# Fitting a minibinder to a c-type cytochrome

The target is a c-type cytochrome from a Carboxylicivirga species, possibly just one domain of the protein: MLMLSIVLMSFTQEKKPWDIPAKYKAMTNPQSADDADMIKIGKMNYSRHCKSCHGNIGQGNGPKARSIDADLGDFTTAEFQAQKDGVIYYQSFIGRDEMPNFEKKIPDDEDRWAIVTYMRTLKK

The starting binder has 88 residues: MTERERAIKKAEKLGRLFYYEYLDIVDKDEKTKGQGDPKLFEIIDLMVDYEIGFLEVMLRLVPNNEGFKRLYERYQKLKAKREAIKAR

The site has two main parts. One target helix presents Ile41 and Met44 among charged and polar neighbours, from Asp37 to Arg48. Beside it, an acidic patch runs from Asp108 to Asp111, where a loop enters another helix. The binder approaches with helices 1 and 3.

Every structure and binding outcome here comes from computation, and none has been measured. Each round adds mutations to the running best, initially the starting design.

## Helix 1 across the site

Round 1 makes L14H, L23D and D24I in helix 1. Against the target, the variant is predicted to perform worse than the running best. Originally, the binder's Leu14 grazes the target's Asp37, while Leu23 rests against the target's Arg48 and Asp24 forms a salt bridge with it. Moving the negative charge one position along might seem harmless, but neighbouring side chains on a helix point about 100 degrees apart. The variant has no reliable placement, so its new contacts are unknown.

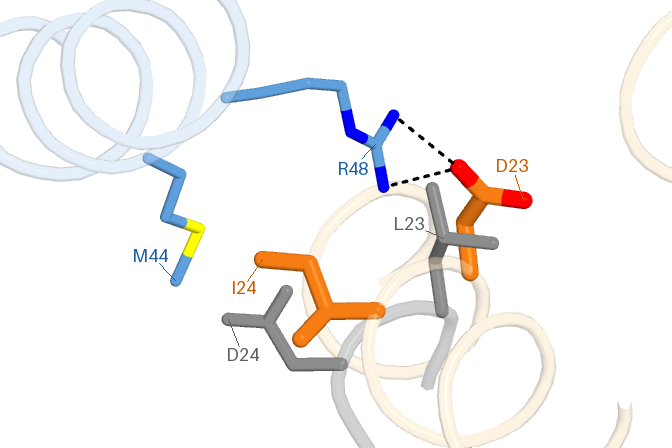
D24I and L23D near the target's Met44 and Arg48, with old side chains gray, new ones orange and target residues blue. Throughout, dashed lines are the polar contacts of just the one model drawn; the text follows the consensus of the predictions, so the two can differ.

Round 2 introduces K13M, Y20K and L23V, which are expected to lower binding. The binder's Lys13 pairs with the target's Asp35. Its Tyr20 lies across the target's Ile41 and Met44 and hydrogen-bonds to Asn45 and Asp111. Methionine lacks the charge, lysine lacks the broad ring, and valine shortens the reach toward Arg48. Any of these could matter, since the complex is too uncertain to inspect.

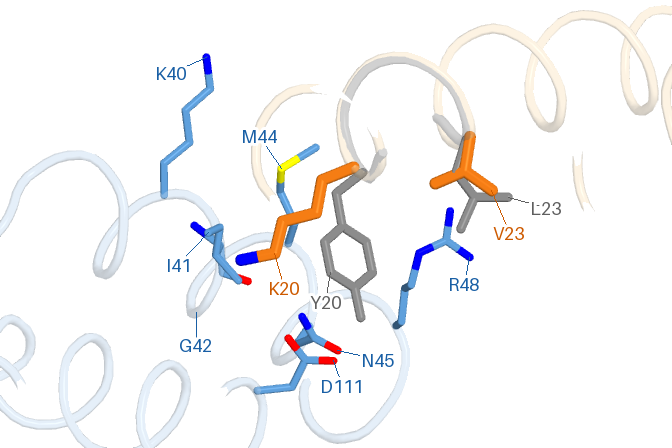
Y20K and L23V, overlaid on the earlier pose, near the target's Ile41, Met44, Asn45, Arg48 and Asp111.

Round 3 combines K9E, R16M and D24E, and the prediction is a far worse binder. The binder's Arg16 lies against the target's Ile41 and bridges to Asp108 and Asp111, while Lys9 pairs with Glu110. No dependable pose emerges. Removing one positive charge and reversing another plausibly suits the acidic patch poorly, whereas D24E keeps its charge.

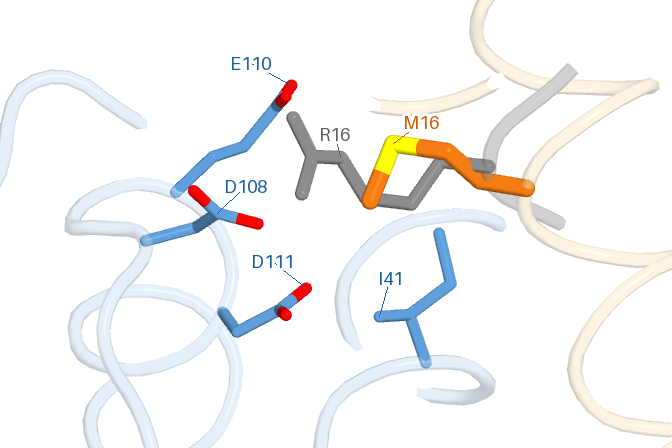
R16M beside the target's Ile41, Asp108, Glu110 and Asp111.

Round 4 tries K13F, Y20F and E21Y, and the variant performs worse than the running best in the model. Phe20 keeps the ring's contacts but, lacking a hydroxyl, loses the hydrogen bonds. Phe13 touches the target's Asp37 and Ile41 but cannot pair with Asp35. Tyr21 only brushes the target's Met44 and gives up Glu21's salt bridge to Lys40. The binder's Arg16 gains a bridge to Glu110, which apparently does not make up for the polar contacts lost.

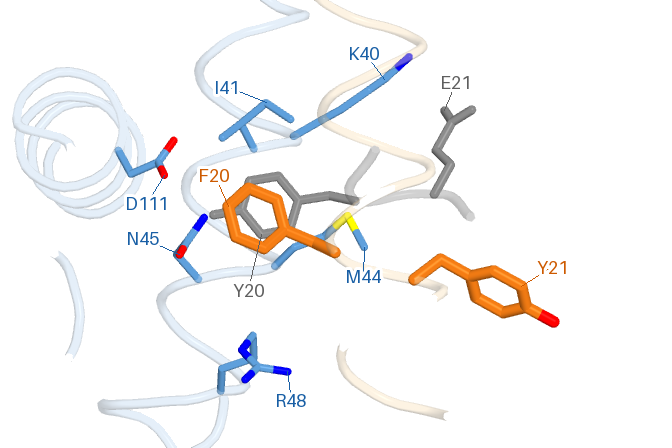
Y20F and E21Y with the target's Lys40, Ile41, Met44, Asn45 and Asp111.

Round 5 introduces L14A, R16T and R74A, which are expected to lower binding sharply. Like Arg16, the binder's Arg74 on helix 3 bridges to the target's Asp108 and Asp111. Short, neutral replacements cannot do this, and alanine also trims Leu14 near Asp37. Lost charge pairing is a likely cause, though the variant's position is unresolved.

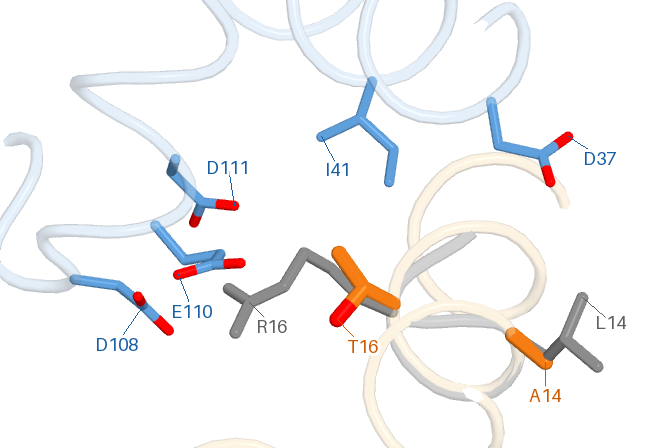
R16T and L14A, overlaid on the earlier pose, near the target's Asp37, Ile41, Asp108, Glu110 and Asp111.

Round 6 groups R16T, E21D and L23I, for what is probably a far worse binder by prediction. Again there is no trustworthy pose. The mutations facing the target's Lys40 and Arg48 are chemically mild, and Arg74 is intact this time, so suspicion falls on losing Arg16. The starting design remains the running best.

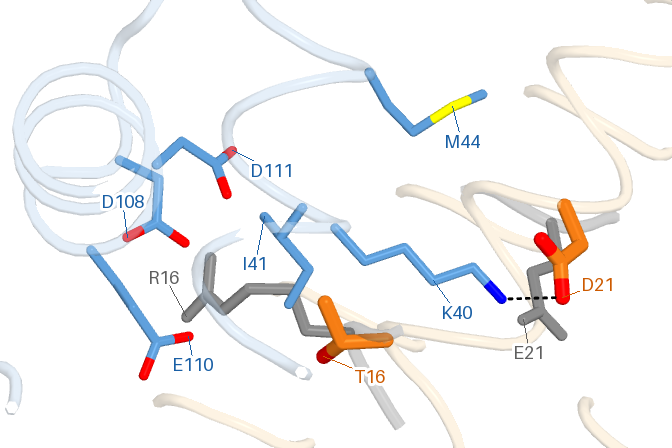
R16T and E21D near the target's Lys40, Ile41, Met44 and acidic patch.

## Helix 3 and the flanking charges

Round 7 makes T32N in helix 1, with G67K and R70Y in helix 3. This variant is predicted to perform better than the running best. Gly67 had no steady contact, whereas Lys67 reaches the target's Glu110 and forms a salt bridge. Tyr70 gives up Arg70's bridge to Asp108 but still leans on that residue and hydrogen-bonds to Asp111. The binder's Arg16 adds a bridge to Glu110, Arg74 loses its bridges, and position 32 stays off the interface.

Charge may be better placed at 67, although the round cannot divide the credit. All three mutations carry forward.

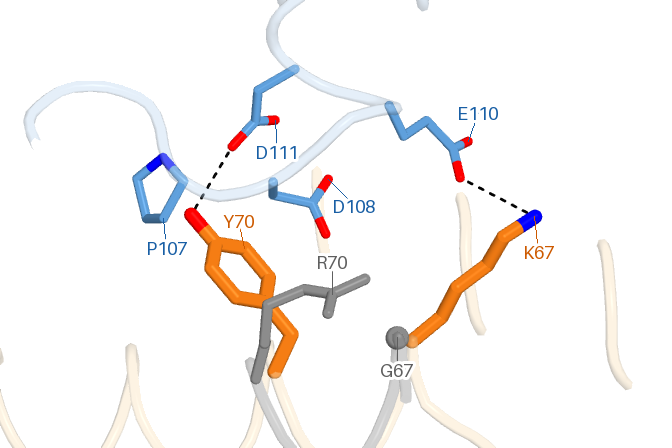
R70Y and G67K with the target's Pro107, Asp108, Glu110 and Asp111.

Round 8 introduces L23Y, D27E and K67R, which are expected to lower binding greatly. Arg67 keeps the bridge to the target's Glu110, and Tyr23 still rests on Arg48. The visible loss is at binder position 27, where aspartate bridged to Arg48 and the longer glutamate only skims it. Keeping a charge need not preserve its geometry, but this may not explain so large a drop.

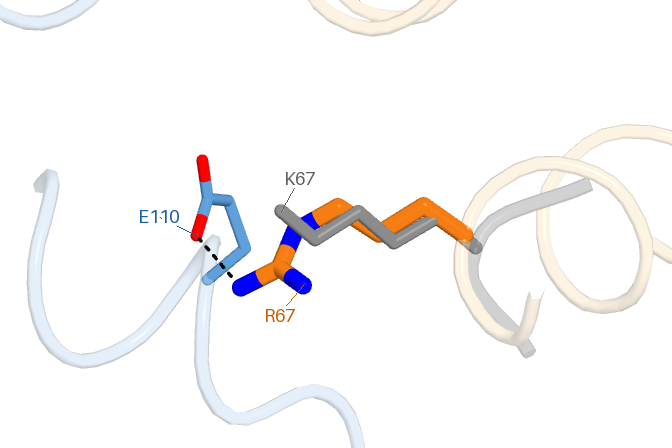
K67R beside the target's Glu110.

Round 9 combines R16N, L17M and Y20F, and the computed verdict is a far worse binder. These mutations remove the binder's charge at 16 and hydroxyl at 20, both directed at the target's Asp111, and alter Leu17 against Lys40 and Ile41. With no reliable complex to examine, weakened polar anchoring is only an inference.

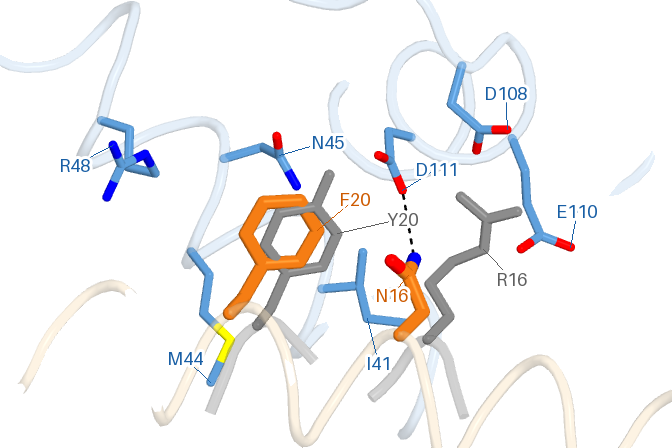
Y20F and R16N near the target's Ile41, Met44, Asn45 and acidic patch.

Round 10 tries D24R, K67S and Y70N, and the variant performs far worse than the running best in the model. Serine cannot replace Lys67's bridge to the target's Glu110, and asparagine offers Asp108 less surface than Tyr70. The binder's Asp24 now only grazes Arg48, but an arginine there could repel it. The pose is too uncertain to separate these possibilities.

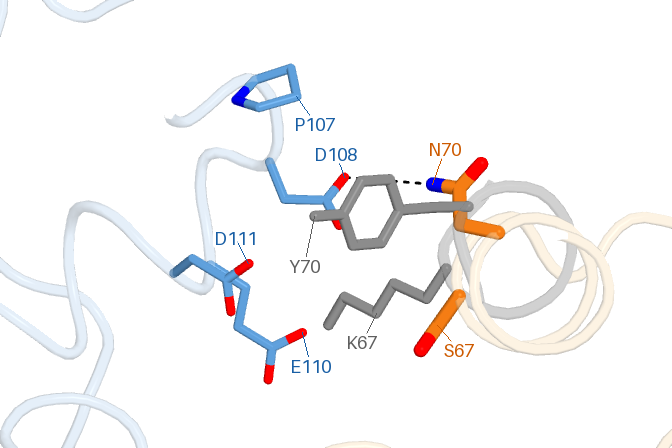
Y70N and K67S near the target's Pro107, Asp108, Glu110 and Asp111.

Round 11 introduces Y20R, E21S and K67E, which are expected to lower binding steeply. The binder loses its ring over the target's Ile41 and Met44 and its acid beside Lys40, while position 67 now matches the charge of its former partner, Glu110. Repulsion and poorer packing are both plausible, but no credible placement is found.

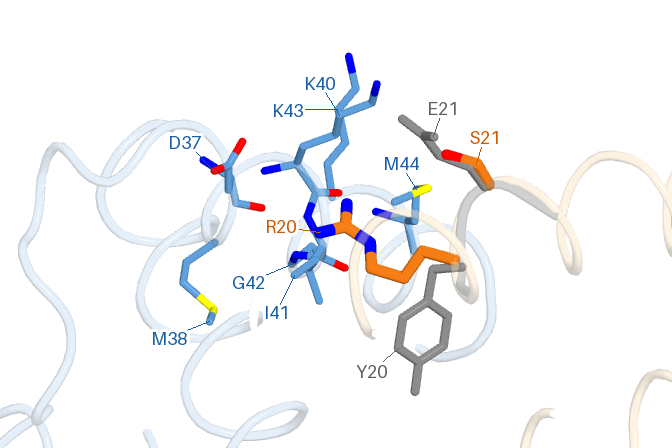
Y20R and E21S, overlaid on the earlier pose, near the target's Lys40, Ile41 and Met44.

## Around Met44 and the acidic patch

Round 12 groups E21L, E51N and R74L, one in each helix, and the prediction is a better binder. Leu21 gives up the bridge to the target's Lys40 and keeps the contact with Met44, a natural partner for a nonpolar side chain. Binder positions 51 and 74 have no steady target contact before or after, and Tyr70 loses its hydrogen bond to Asp111. The leucine at 21 may supply the gain, but it is not tested alone. All three mutations join the running best.

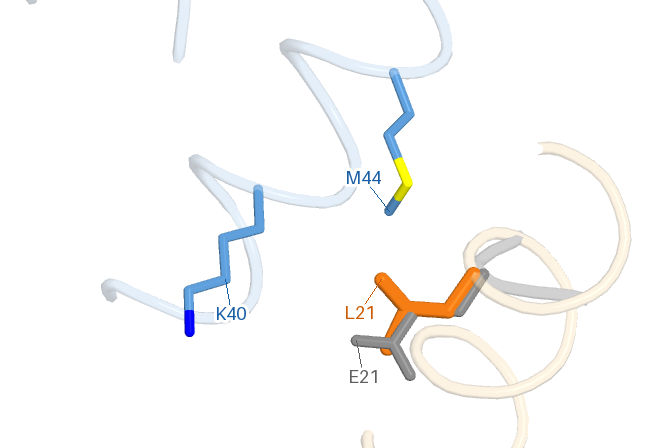
E21L beside the target's Lys40 and Met44.

Round 13 makes only L71F, in helix 3, and the variant is predicted to outperform the running best. Leu71 had no steady target contact, and Phe71 just brushes the target's Asp111. Meanwhile, the binder's Lys67 shifts its bridge from Glu110 to Asp108, and its Glu12 comes close to the like-charged Glu110. The gain belongs to this mutation, yet the contacts explain it poorly; perhaps the larger ring adjusts how helix 3 sits. Phe71 is kept.

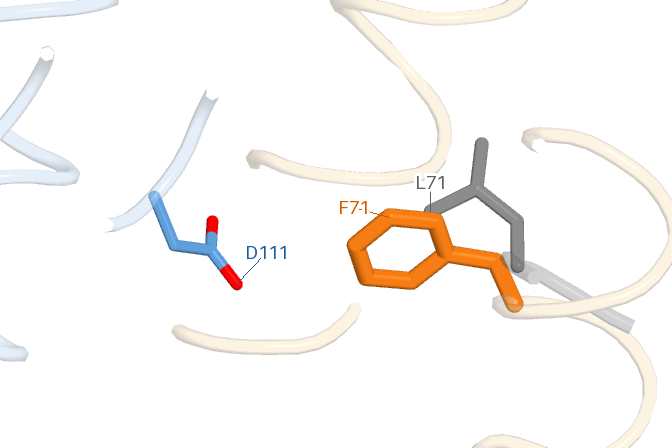
L71F beside the target's Asp111.

Round 14 introduces N65D, I85V and R88Q, which are expected to leave binding about the same. These binder positions lie in a loop, late in helix 3 and at the chain's end. None touches the target steadily in either form, which fits the outcome. The running best is unchanged.

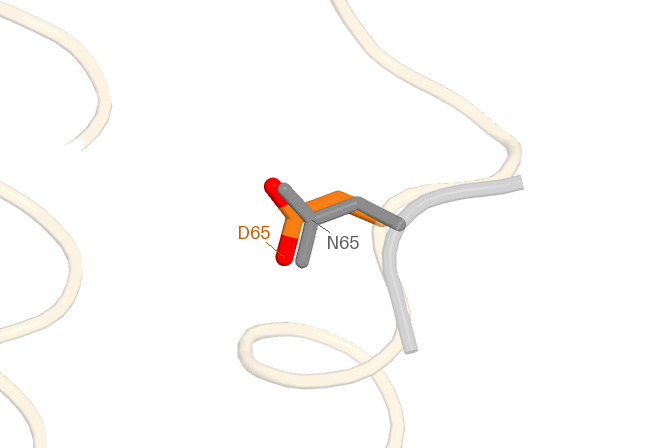
N65D, with no target residue close enough to draw.

Round 15 combines L21Q, N32T and K67G, giving what is predicted to be a worse binder. Gln21 still meets the target's Met44, though with a more polar side chain, and position 32 stays out of contact. In the running best, Lys67 bridges to the target's Asp108 and Asp109 and lies against Glu110. Glycine loses all of this, making it the leading suspect.

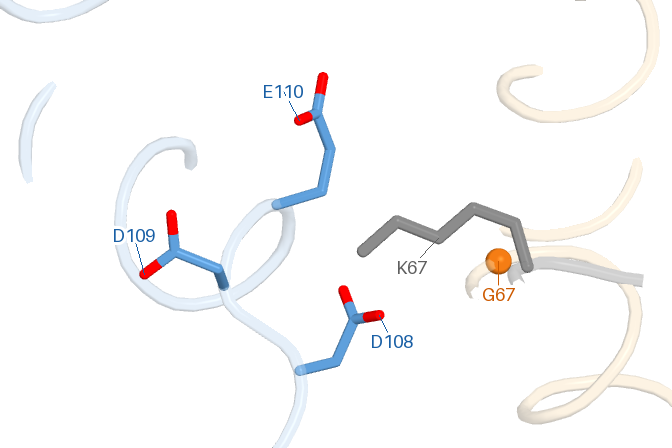
K67G near the target's Asp108, Asp109 and Glu110.

Round 16 tries L17A, L23F and F71L, and the variant performs far worse than the running best in the model. The binder's Leu17 covers the target's Asp37, Lys40 and Ile41, and alanine would probably leave a gap. L23F adds bulk beside Arg48, while F71L undoes an earlier gain. No pose is dependable enough to apportion the loss.

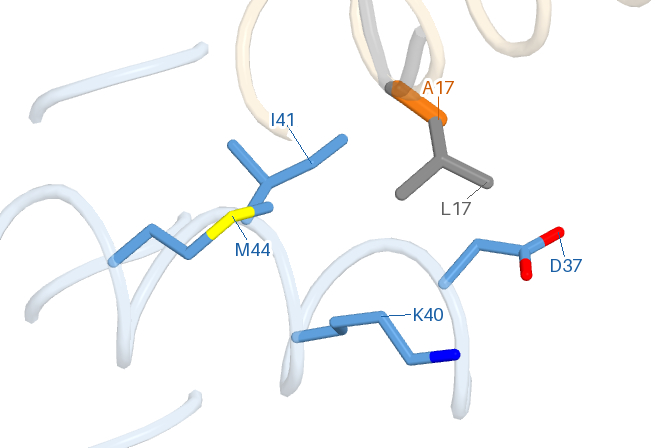
L17A, overlaid on the earlier pose, near the target's Asp37, Lys40, Ile41 and Met44.

Round 17 introduces K13R, Y20A and K67R, which are expected to lower binding drastically. Both arginines retain the positive charge facing the target's Asp35 and acidic patch, whereas alanine removes Tyr20's ring and hydroxyl. That is the likeliest cause, although the placement is uncertain and the arginines cannot be cleared.

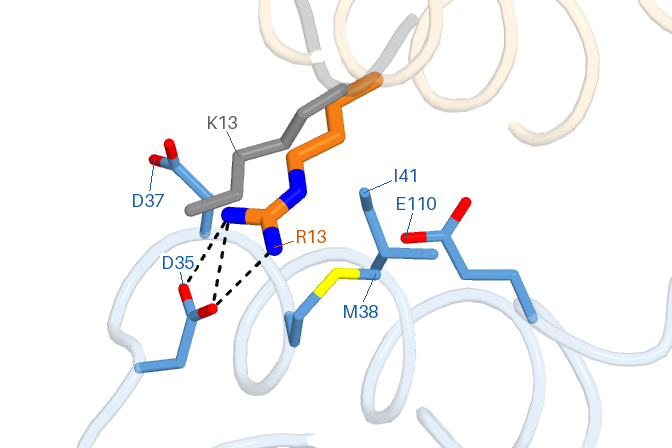
K13R near the target's Asp35, Asp37 and Met38.

## The whole interface

The best design overall comes from round 13 and carries E21L, T32N, E51N, G67K, R70Y, L71F and R74L. Its interface is modelled with confidence, and it is predicted to bind far better than the start.

Its sequence is: MTERERAIKKAEKLGRLFYYLYLDIVDKDEKNKGQGDPKLFEIIDLMVDYNIGFLEVMLRLVPNNEKFKYFYELYQKLKAKREAIKAR

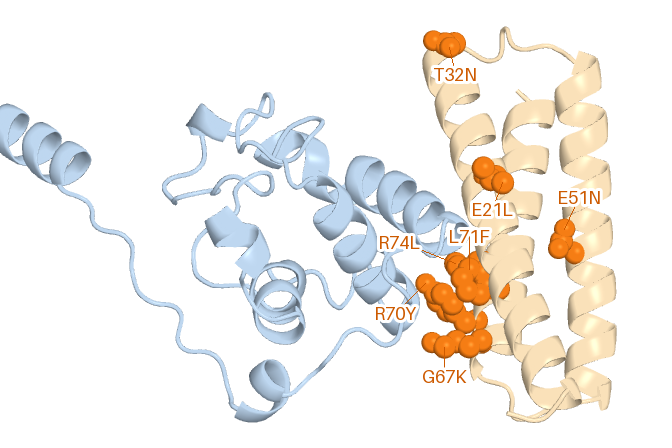
The final complex, with the target pale blue, the binder pale orange and side chains that differ from the start as orange spheres.

The predictions favor positive charge facing the target's acids: binder Arg16 and Lys67 at the Asp108–Asp111 patch, and Lys13 at Asp35. They favor a tyrosine at binder position 20, with its ring over the target's Ile41 and Met44 and its hydroxyl at Asp111. Leucines at 17 and 21 extend that nonpolar cover, while Leu23 and Asp27 meet the target's Arg48. On helix 3, they favor Tyr70 against the target's Pro107 and Asp108, with Phe71 alongside.

The predictions disfavor removing Arg16 or Tyr20, and neutralizing or reversing Lys67. Even mild substitutions at 23 and 27 appear only in variants that fare worse. Only L71F is tested alone, so the other preferences are inferences from mutations made together.